The target is a DoxX family protein from Actinomycetota.

Target sequence: MTAAIEDATVDPLEASRKRMGAMLLFMGIAHVLVPKPFLKIIPKALGAPRFWNLLAAAAETTAGALLLSGDPERRRLGGWLALATIVGVYPANIDMALKAGPPTSPYAIGAWLRLPGQFPMIRTAYRLAQA

Starting minibinder sequence: SKKKIKLFIKAPLLMFIAFFGDDDDPEVDEIIEELAEEIVEDFVDIILNDDDDDDDDDEEEEAMAKILKEFLPFFPQF

Here is the predicted structure of the unmutated complex.
């Protein structure tokens, strides 16, 4: 009975797909509609902050839309794009944490907590890409 | 503009439904898919058809920025 009930329950990866897809779609759109906070966190050494912001926006919006589609092939492609995007922006997340300084304010605490928080997201994106 | 504000409301609504909606309800799944398509269509429409020279530094954008800034570090990815 317990095994049959567990087999009938929602696949945890399906819940993760919907949540990651919605979050990426939201954040990708936010990059375009409200760019100023994002432009401030792009590392100055890279230059061209508007270009990188728009590249992140395009990658995240596309990955989110693919993950939320009804088509399994699009969902897998969304997983690969999400994985590439999360890995690709990690240096900027490191720079954000360093600029925030010691974790003594809510902003700085969030910035440092995001660094280890990326690894469960990478694992989820990889699992979605292999689904 | 009104389209920007609507999109700034629809996207967080989608997130709320994805995180707090009933994960095994096919009606909720359908809502998520339909709302995501609406959001994408509105977004593309803004990008491709917004040729007005309204100042994006206006009061509307600043209000959205203040809201987003408070929550930004608590999003796992951006």
């Amino acid at each position: 009975m317990t095994a049959a009930i567990e087999d009938a329950t929602v696949d945890p990866l399906e819940a993760s797909r919907k949540r990651m897809g919605a979050m990426l779609l939201f954040m990708g759109i936010a990059h375009v509609l409200v760019p100023k906070p994002f432009l401030k966190i792009i590392p100055k050494a890279l230059g061209a902050p508007r270009f990188w912001n728009l590249l992140a926006a395009a990658a995240e919006t596309t990955a989110g839309a693919l993950l939320l589609s009804g088509d399994p092939e699009r969902r897998r492609l969304g997983g690969w794009l999400a994985l590439a995007t999360i890995v690709g922006v990690y240096p900027a997340n490191i720079d954000m944490a360093l600029k925030a300084g010691p974790p003594t304010s809510p902003y700085a605490i969030g910035a440092w907590l995001r660094l280890p928080g990326q690894f469960p997201m990478i694992r989820t994106a990889y699992r979605l890409a292999q689904a | 503009s009104k389209k920007k504000i609507k999109l700034f409301i629809k996207a967080p609504l989608l997130m709320f439904i994805a995180f707090f909606g009933d994960d095994d309800d096919p009606e909720v799944d359908e809502i998520i898919e339909e709302l995501a398509e609406e959001i994408v269509e509105d977004f593309v429409d803004i990008i491709l058809n917004d040729d007005d020279d309204d100042d994006d530094d206006d009061e509307e954008e600043e209000a959205m920025a203040k809201i987003l800034k408070e929550f930004l570090p608590f999003f796992p990815q951006f």

All structures and outcomes here reflect how a predictive model saw the interface, and none was measured in a laboratory.

The first mutant, A11L in the binder's first helix, ranked better than the starting design. Alanine had touched only the target's Phe26, whereas leucine also reached Ile29, a contact that the binder's Leu7 gave up. The longer aliphatic side chain probably filled this hydrophobic patch more completely. The mutant became the reference, the design on which subsequent mutations were made and against which they were judged.

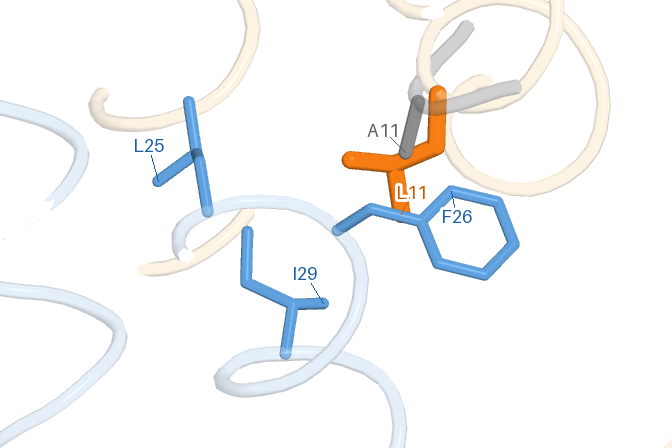
A11L is shown beside target Leu25, Phe26 and Ile29, with the old side chain gray, the new one orange and target residues blue. Each close-up shows one of several predicted models, with close polar atoms joined by dashes; a bond that most other predictions lack is treated as absent in the text.

Combining L11F with M15A gave a mutant that ranked far worse. Phenylalanine kept the target's Phe26 and Ile29 and added Leu25, but alanine lost methionine's hold on target Ala22, Met23 and Phe26. An emptied hydrophobic site, crowding by the new ring, or both could have been responsible.

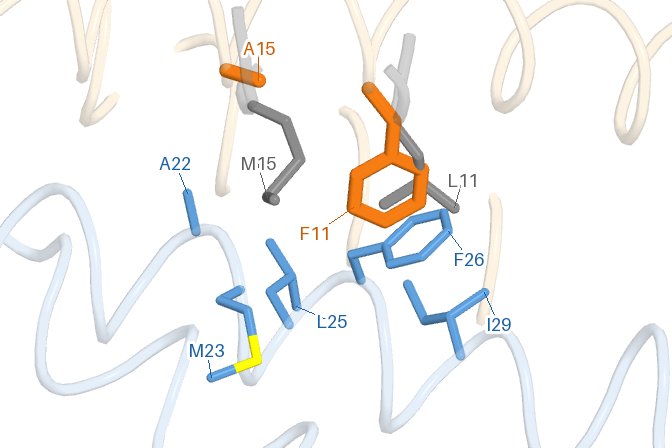
L11F and M15A are shown with target Ala22, Met23, Leu25, Phe26 and Ile29.

F19Y left the ranking essentially unchanged and was not kept. Either ring lay against the target's Arg19, so the added hydroxyl apparently mattered little.

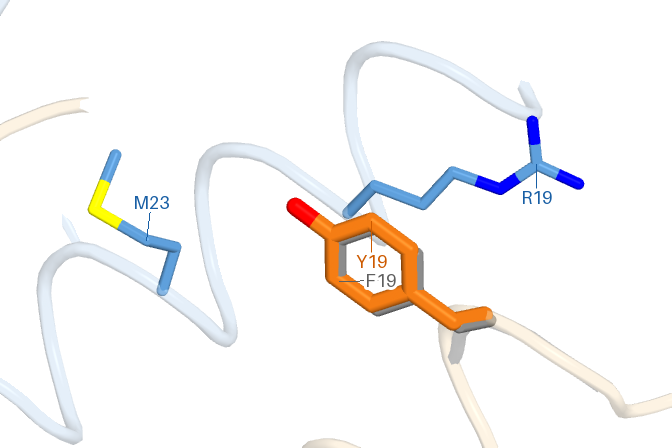
F19Y is shown with target Arg19 and Met23.

E33Q, in the second helix, also ranked level with the reference and was set aside. Glutamine preserved the contact with target Ser69 but, being uncharged, gave up the salt bridge to target Arg75. That ion pair seemed dispensable, perhaps because water competes well for charges at the edge of an interface.

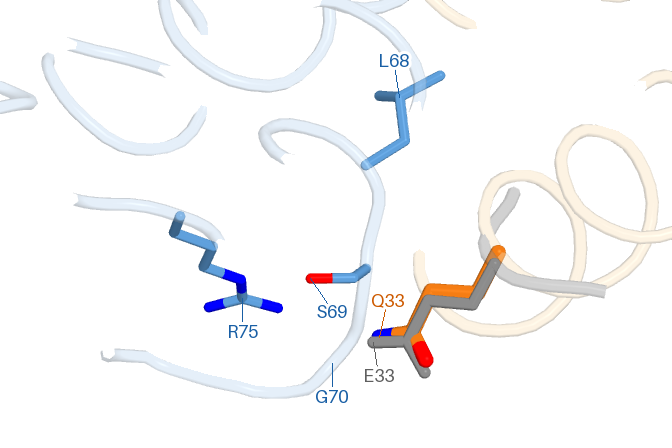
E33Q is shown with target Leu68, Ser69, Gly70 and Arg75.

In the third helix, L72D underperformed in silico. Leucine had rested on the target's Pro37 and Phe38, with its backbone hydrogen-bonded to Arg114, while aspartate made no lasting contact. A carboxylate is costly to strip of water, which probably made it a poor partner for this nonpolar surface.

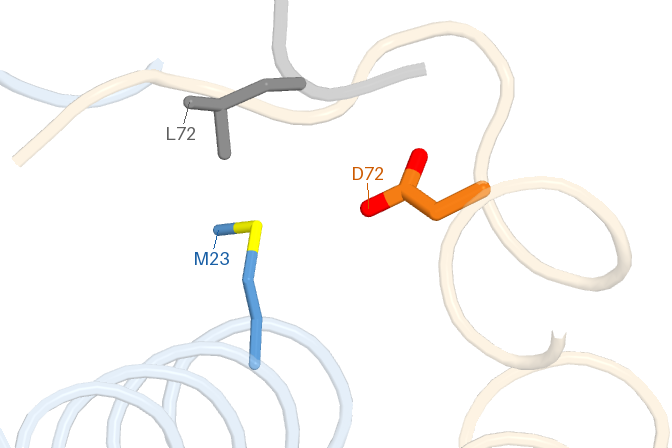
L72D is shown near target Met23, with the old binder overlaid on the new pose.

The L68P mutant ranked worse. The binder's Leu68 had covered target Val34 and Phe38; proline engaged neither, and the binder's tail lost contacts with target Met23, Phe26 and Met96. Proline lacks the backbone NH that a helix needs, so it may have distorted the third helix as well as removing a hydrophobic anchor.

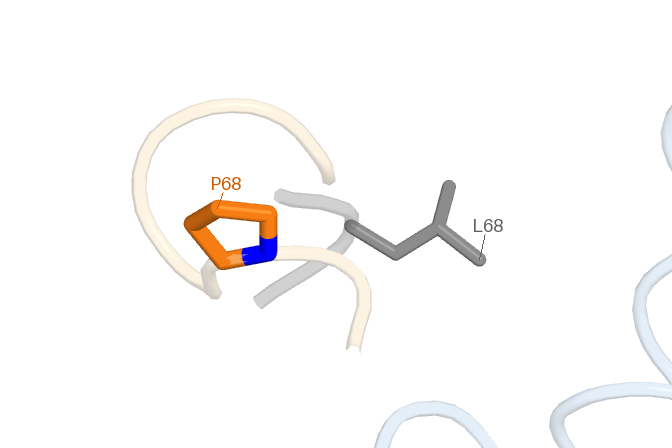
L68P is shown with the old binder overlaid on the new pose and no target residue near enough to draw.

Together, F19Y and P73E ranked below the reference. Tyrosine stayed on target Arg19 and gained a backbone hydrogen bond to it, but glutamate abandoned the site that proline had occupied against target Met96, Tyr107 and Gly110. Since F19Y alone had been neutral, P73E was the likely cause.

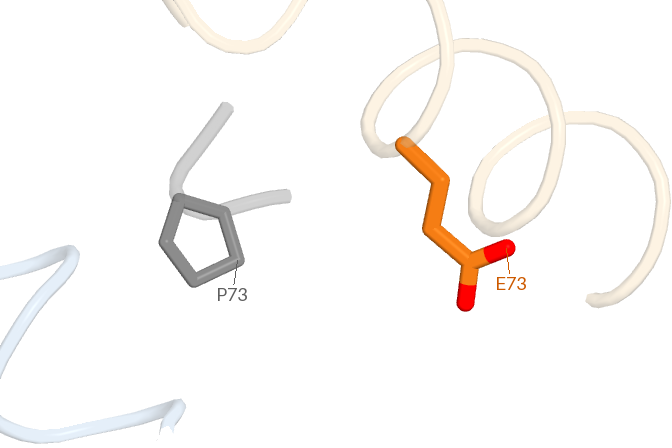
P73E is shown with the old binder overlaid on the new pose and no target residue in range.

When D23P accompanied P73E, the mutant ranked far worse. In the loop after the binder's first helix, proline retained a backbone hydrogen bond to target Lys18 but lost aspartate's contact with Ala15 and its salt bridge to Arg19. Glu73 again found no stable partner. The drop exceeded that of the previous mutant, suggesting an added cost from D23P, although it was never tested alone.

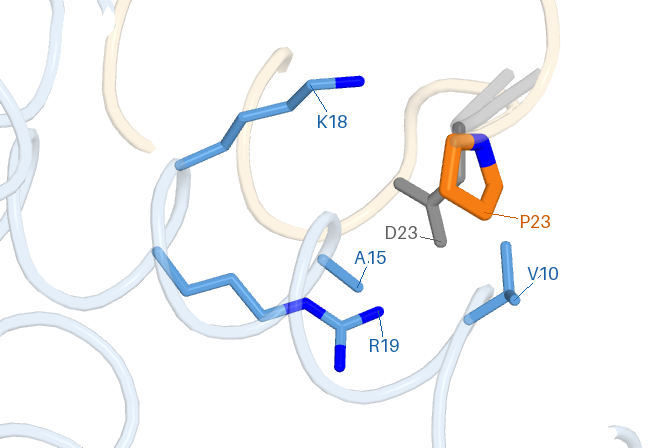
D23P is shown with target Val10, Ala15, Lys18 and Arg19.

P73M underperformed the reference in silico. Although hydrophobic, methionine also failed to hold target Met96, Tyr107 and Gly110. Charge alone therefore seemed unlikely to explain the trouble at this position; proline's compact ring or its constraint on the backbone may have mattered more.

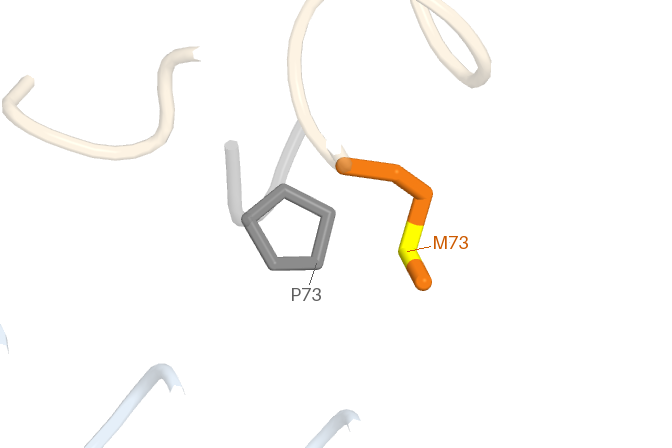
P73M is shown with the old binder overlaid on the new pose and no target residue close by.

The double mutant L7W and F78I ranked much worse. Tryptophan kept target Leu33 and added Ile29, while the binder's neighboring Phe8 lost Leu33. At the C terminus, isoleucine touched the same target residues as phenylalanine (Met27, Phe38, Ile41, Met96 and Arg114) and made a backbone hydrogen bond to His31. These contacts did not explain so large a drop, and neither mutation could be singled out.

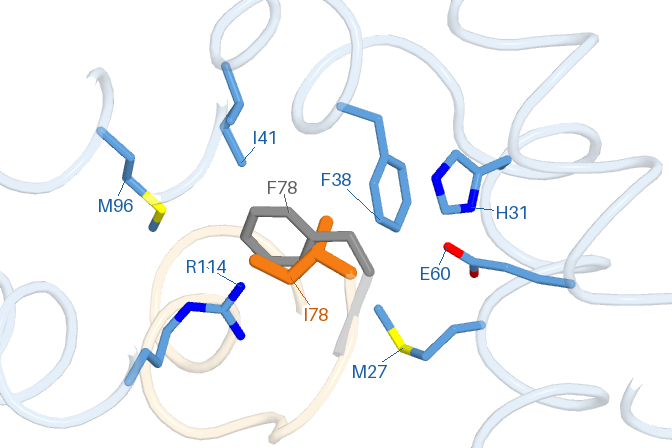
F78I is shown with target Met27, His31, Phe38, Ile41, Glu60, Met96 and Arg114.

With P73S, the design ranked worse. Serine lost proline's contacts, and the adjacent binder Leu72 let go of target Phe38 and Arg114. Charged, long hydrophobic and small polar replacements had all disengaged, supporting the inference that proline's particular shape positioned this stretch of the binder.

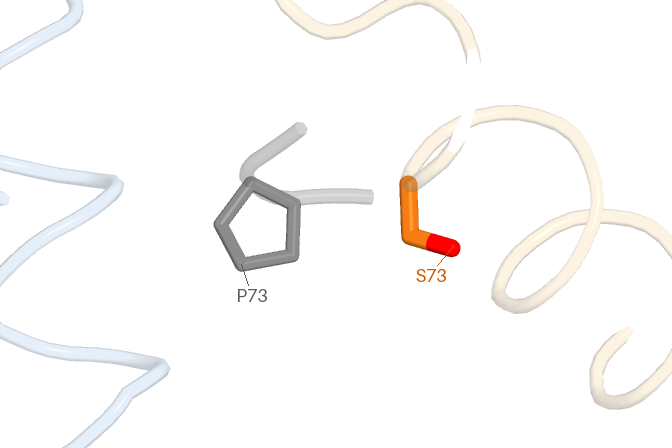
P73S is shown with the old binder overlaid on the new pose and no target residue within drawing distance.

L11Y combined with A18E fell far down the ranking. The binder could not be placed on the target with confidence, so no new contacts could be read. Previously, its Leu11 had met target Phe26 and Ile29, and the backbone of its Ala18 had hydrogen-bonded to target Arg19. Both replacements were bulkier and more polar, and either might have obstructed the close approach of the first helix.

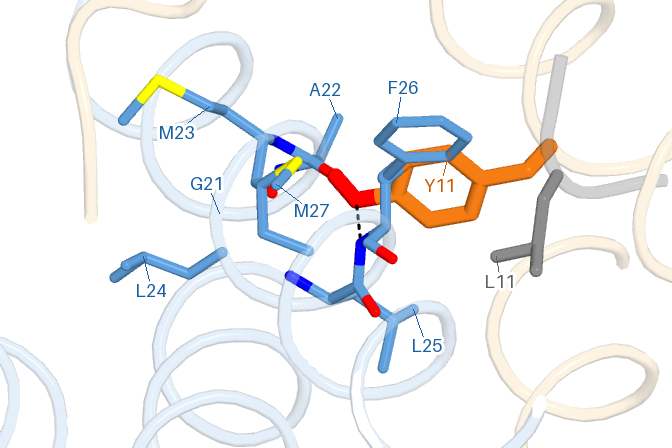
L11Y is shown with the target stretch from Gly21 to Met27.

A36V made no appreciable difference to the ranking and was dropped. Valine added target Leu25 to alanine's contact with target Leu68. Meanwhile, the binder's Leu14, Ile32 and Glu33 lost contacts with target Leu68, Lys18 and Arg75, respectively, so gains and losses may have canceled.

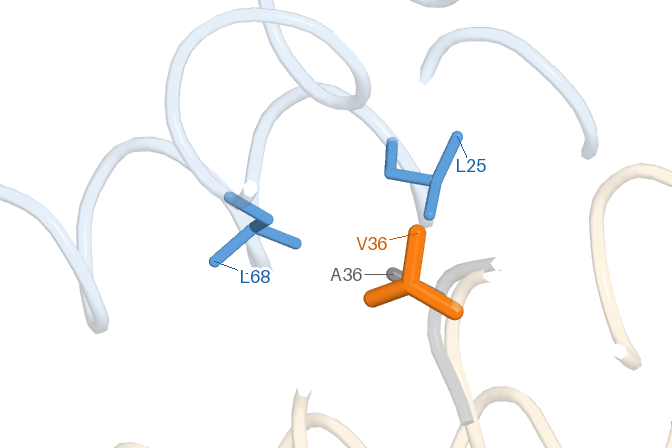
A36V is shown with target Leu25 and Leu68.

F71T outperformed the reference in silico and replaced it. Neither side chain at this third-helix position touched the target consistently, so any effect was presumably indirect. Nearby, binder Leu68 gained target Pro37, and binder Leu72 gained target Met27 while losing its hydrogen bond to Arg114. Removing the bulky ring may have let these leucines settle more snugly.

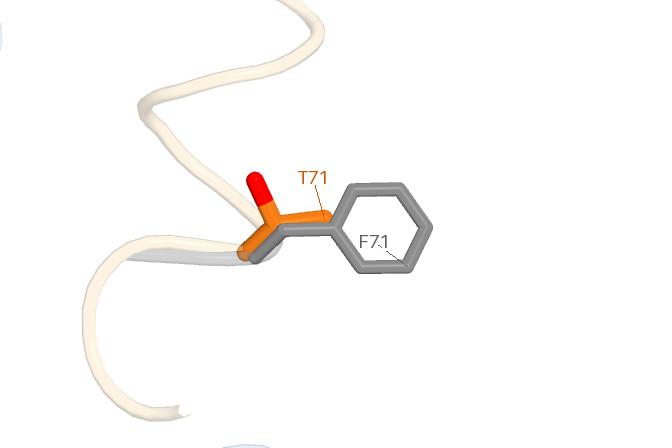
F71T is shown with no target residue near enough to draw.

Introducing P76N and Q77N into the tail produced a far worse ranking. Proline had contacted target Met23 and Met121, with a backbone hydrogen bond to Gln118, and glutamine had lain against target Met23, Leu24, Ile86 and Met121. The asparagines made only hydrogen bonds, Asn76 through its backbone to target Arg114 and Asn77 to target Gln118. These polar links apparently could not replace the lost nonpolar packing, though the share of each mutation remained unknown.

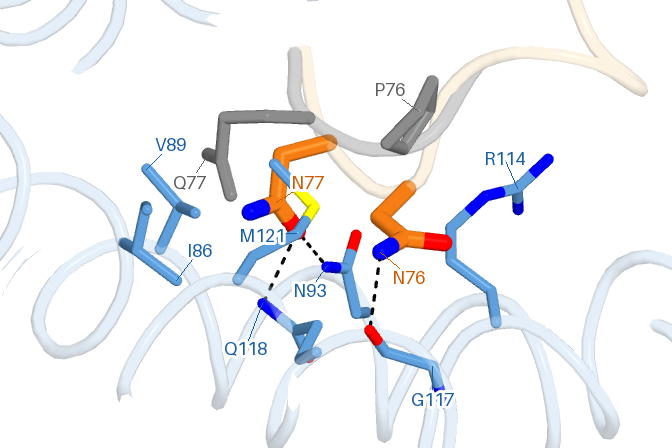
P76N and Q77N are shown with target Ile86, Val89, Asn93, Arg114, Gly117, Gln118 and Met121.

F19Y paired with D57A ranked better, and both mutations entered the reference. Tyrosine lay on target Arg19 as phenylalanine had, while position 57, in the binder's third helix, had no persistent target contact before or after. The contacts offered no explanation for the gain. Alanine may have stabilized the helix or eased repulsion in a very acidic stretch of the binder, but D57A was not tested alone, and F19Y had been neutral only on an earlier reference.

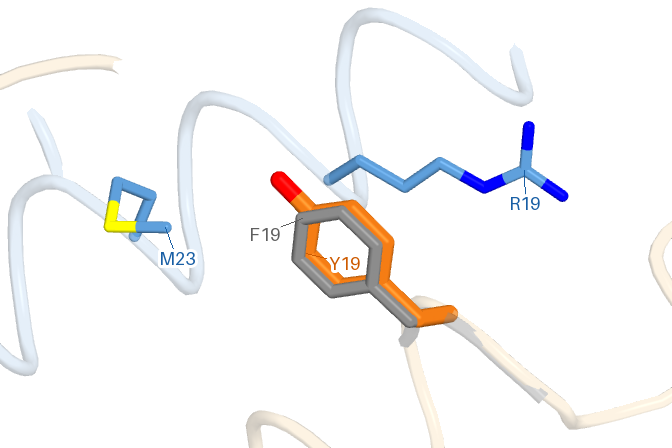
F19Y is shown next to target Arg19 and Met23.

The loop mutation D24G ranked about the same as the reference and was not adopted. Aspartate had no regular target partner, and glycine only grazed target Val10, suggesting that this side chain contributed little.

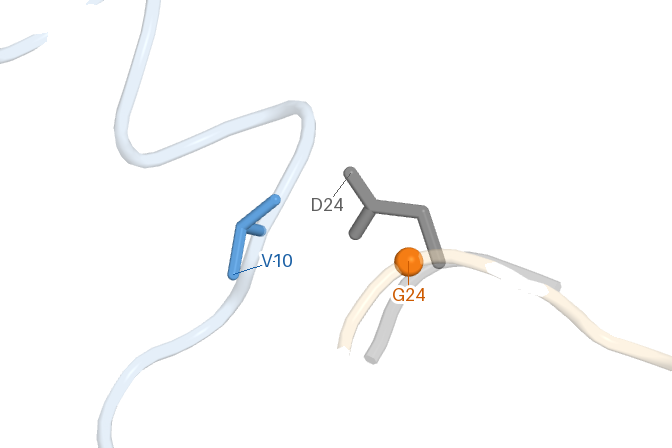
D24G is shown with target Val10.

The best design overall thus carried A11L, F19Y, D57A and F71T. It ranked far better than the starting design, and its interface was predicted with confidence.

Final minibinder sequence: SKKKIKLFIKLPLLMFIAYFGDDDDPEVDEIIEELAEEIVEDFVDIILNDDDDDDDADEEEEAMAKILKETLPFFPQF

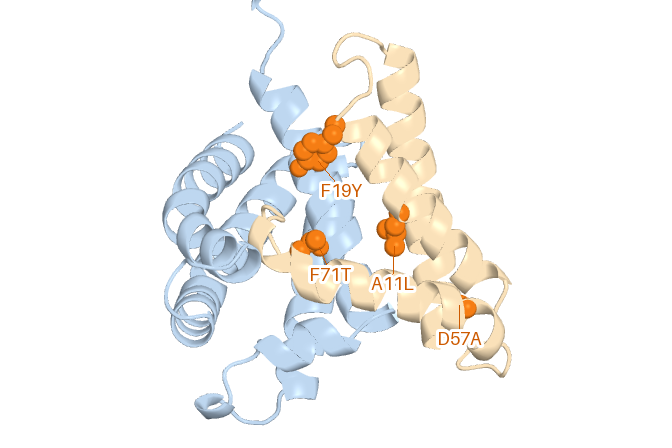
The final complex is shown with the target pale blue, the binder pale orange and side chains that differ from the start as orange spheres.

For this target, the predictions favored a largely hydrophobic interface with well-matched shapes. In the binder's first helix, they favored leucine at position 11 against target Phe26 and Ile29. The third helix did best with leucines at 68 and 72 over target Pro37 and Phe38, proline at 73 against target Tyr107 and Gly110, and threonine rather than phenylalanine at 71. Evidence from paired mutations, and therefore less certain, supported keeping the binder's hydrophobic Leu7 and Met15, small Ala18, acidic Asp23 beside target Arg19, and the tail of Pro76, Gln77 and Phe78, along with alanine at 57. Binder positions 19, 24, 33 and 36 tolerated the changes tried.

The predictions argued against putting a charge at binder position 72 or a proline at 68, replacing Pro73, and trading the tail's nonpolar packing for hydrogen bonds. Larger aromatic rings at 7 or 11 also called for caution, having appeared only in double mutants that ranked far worse.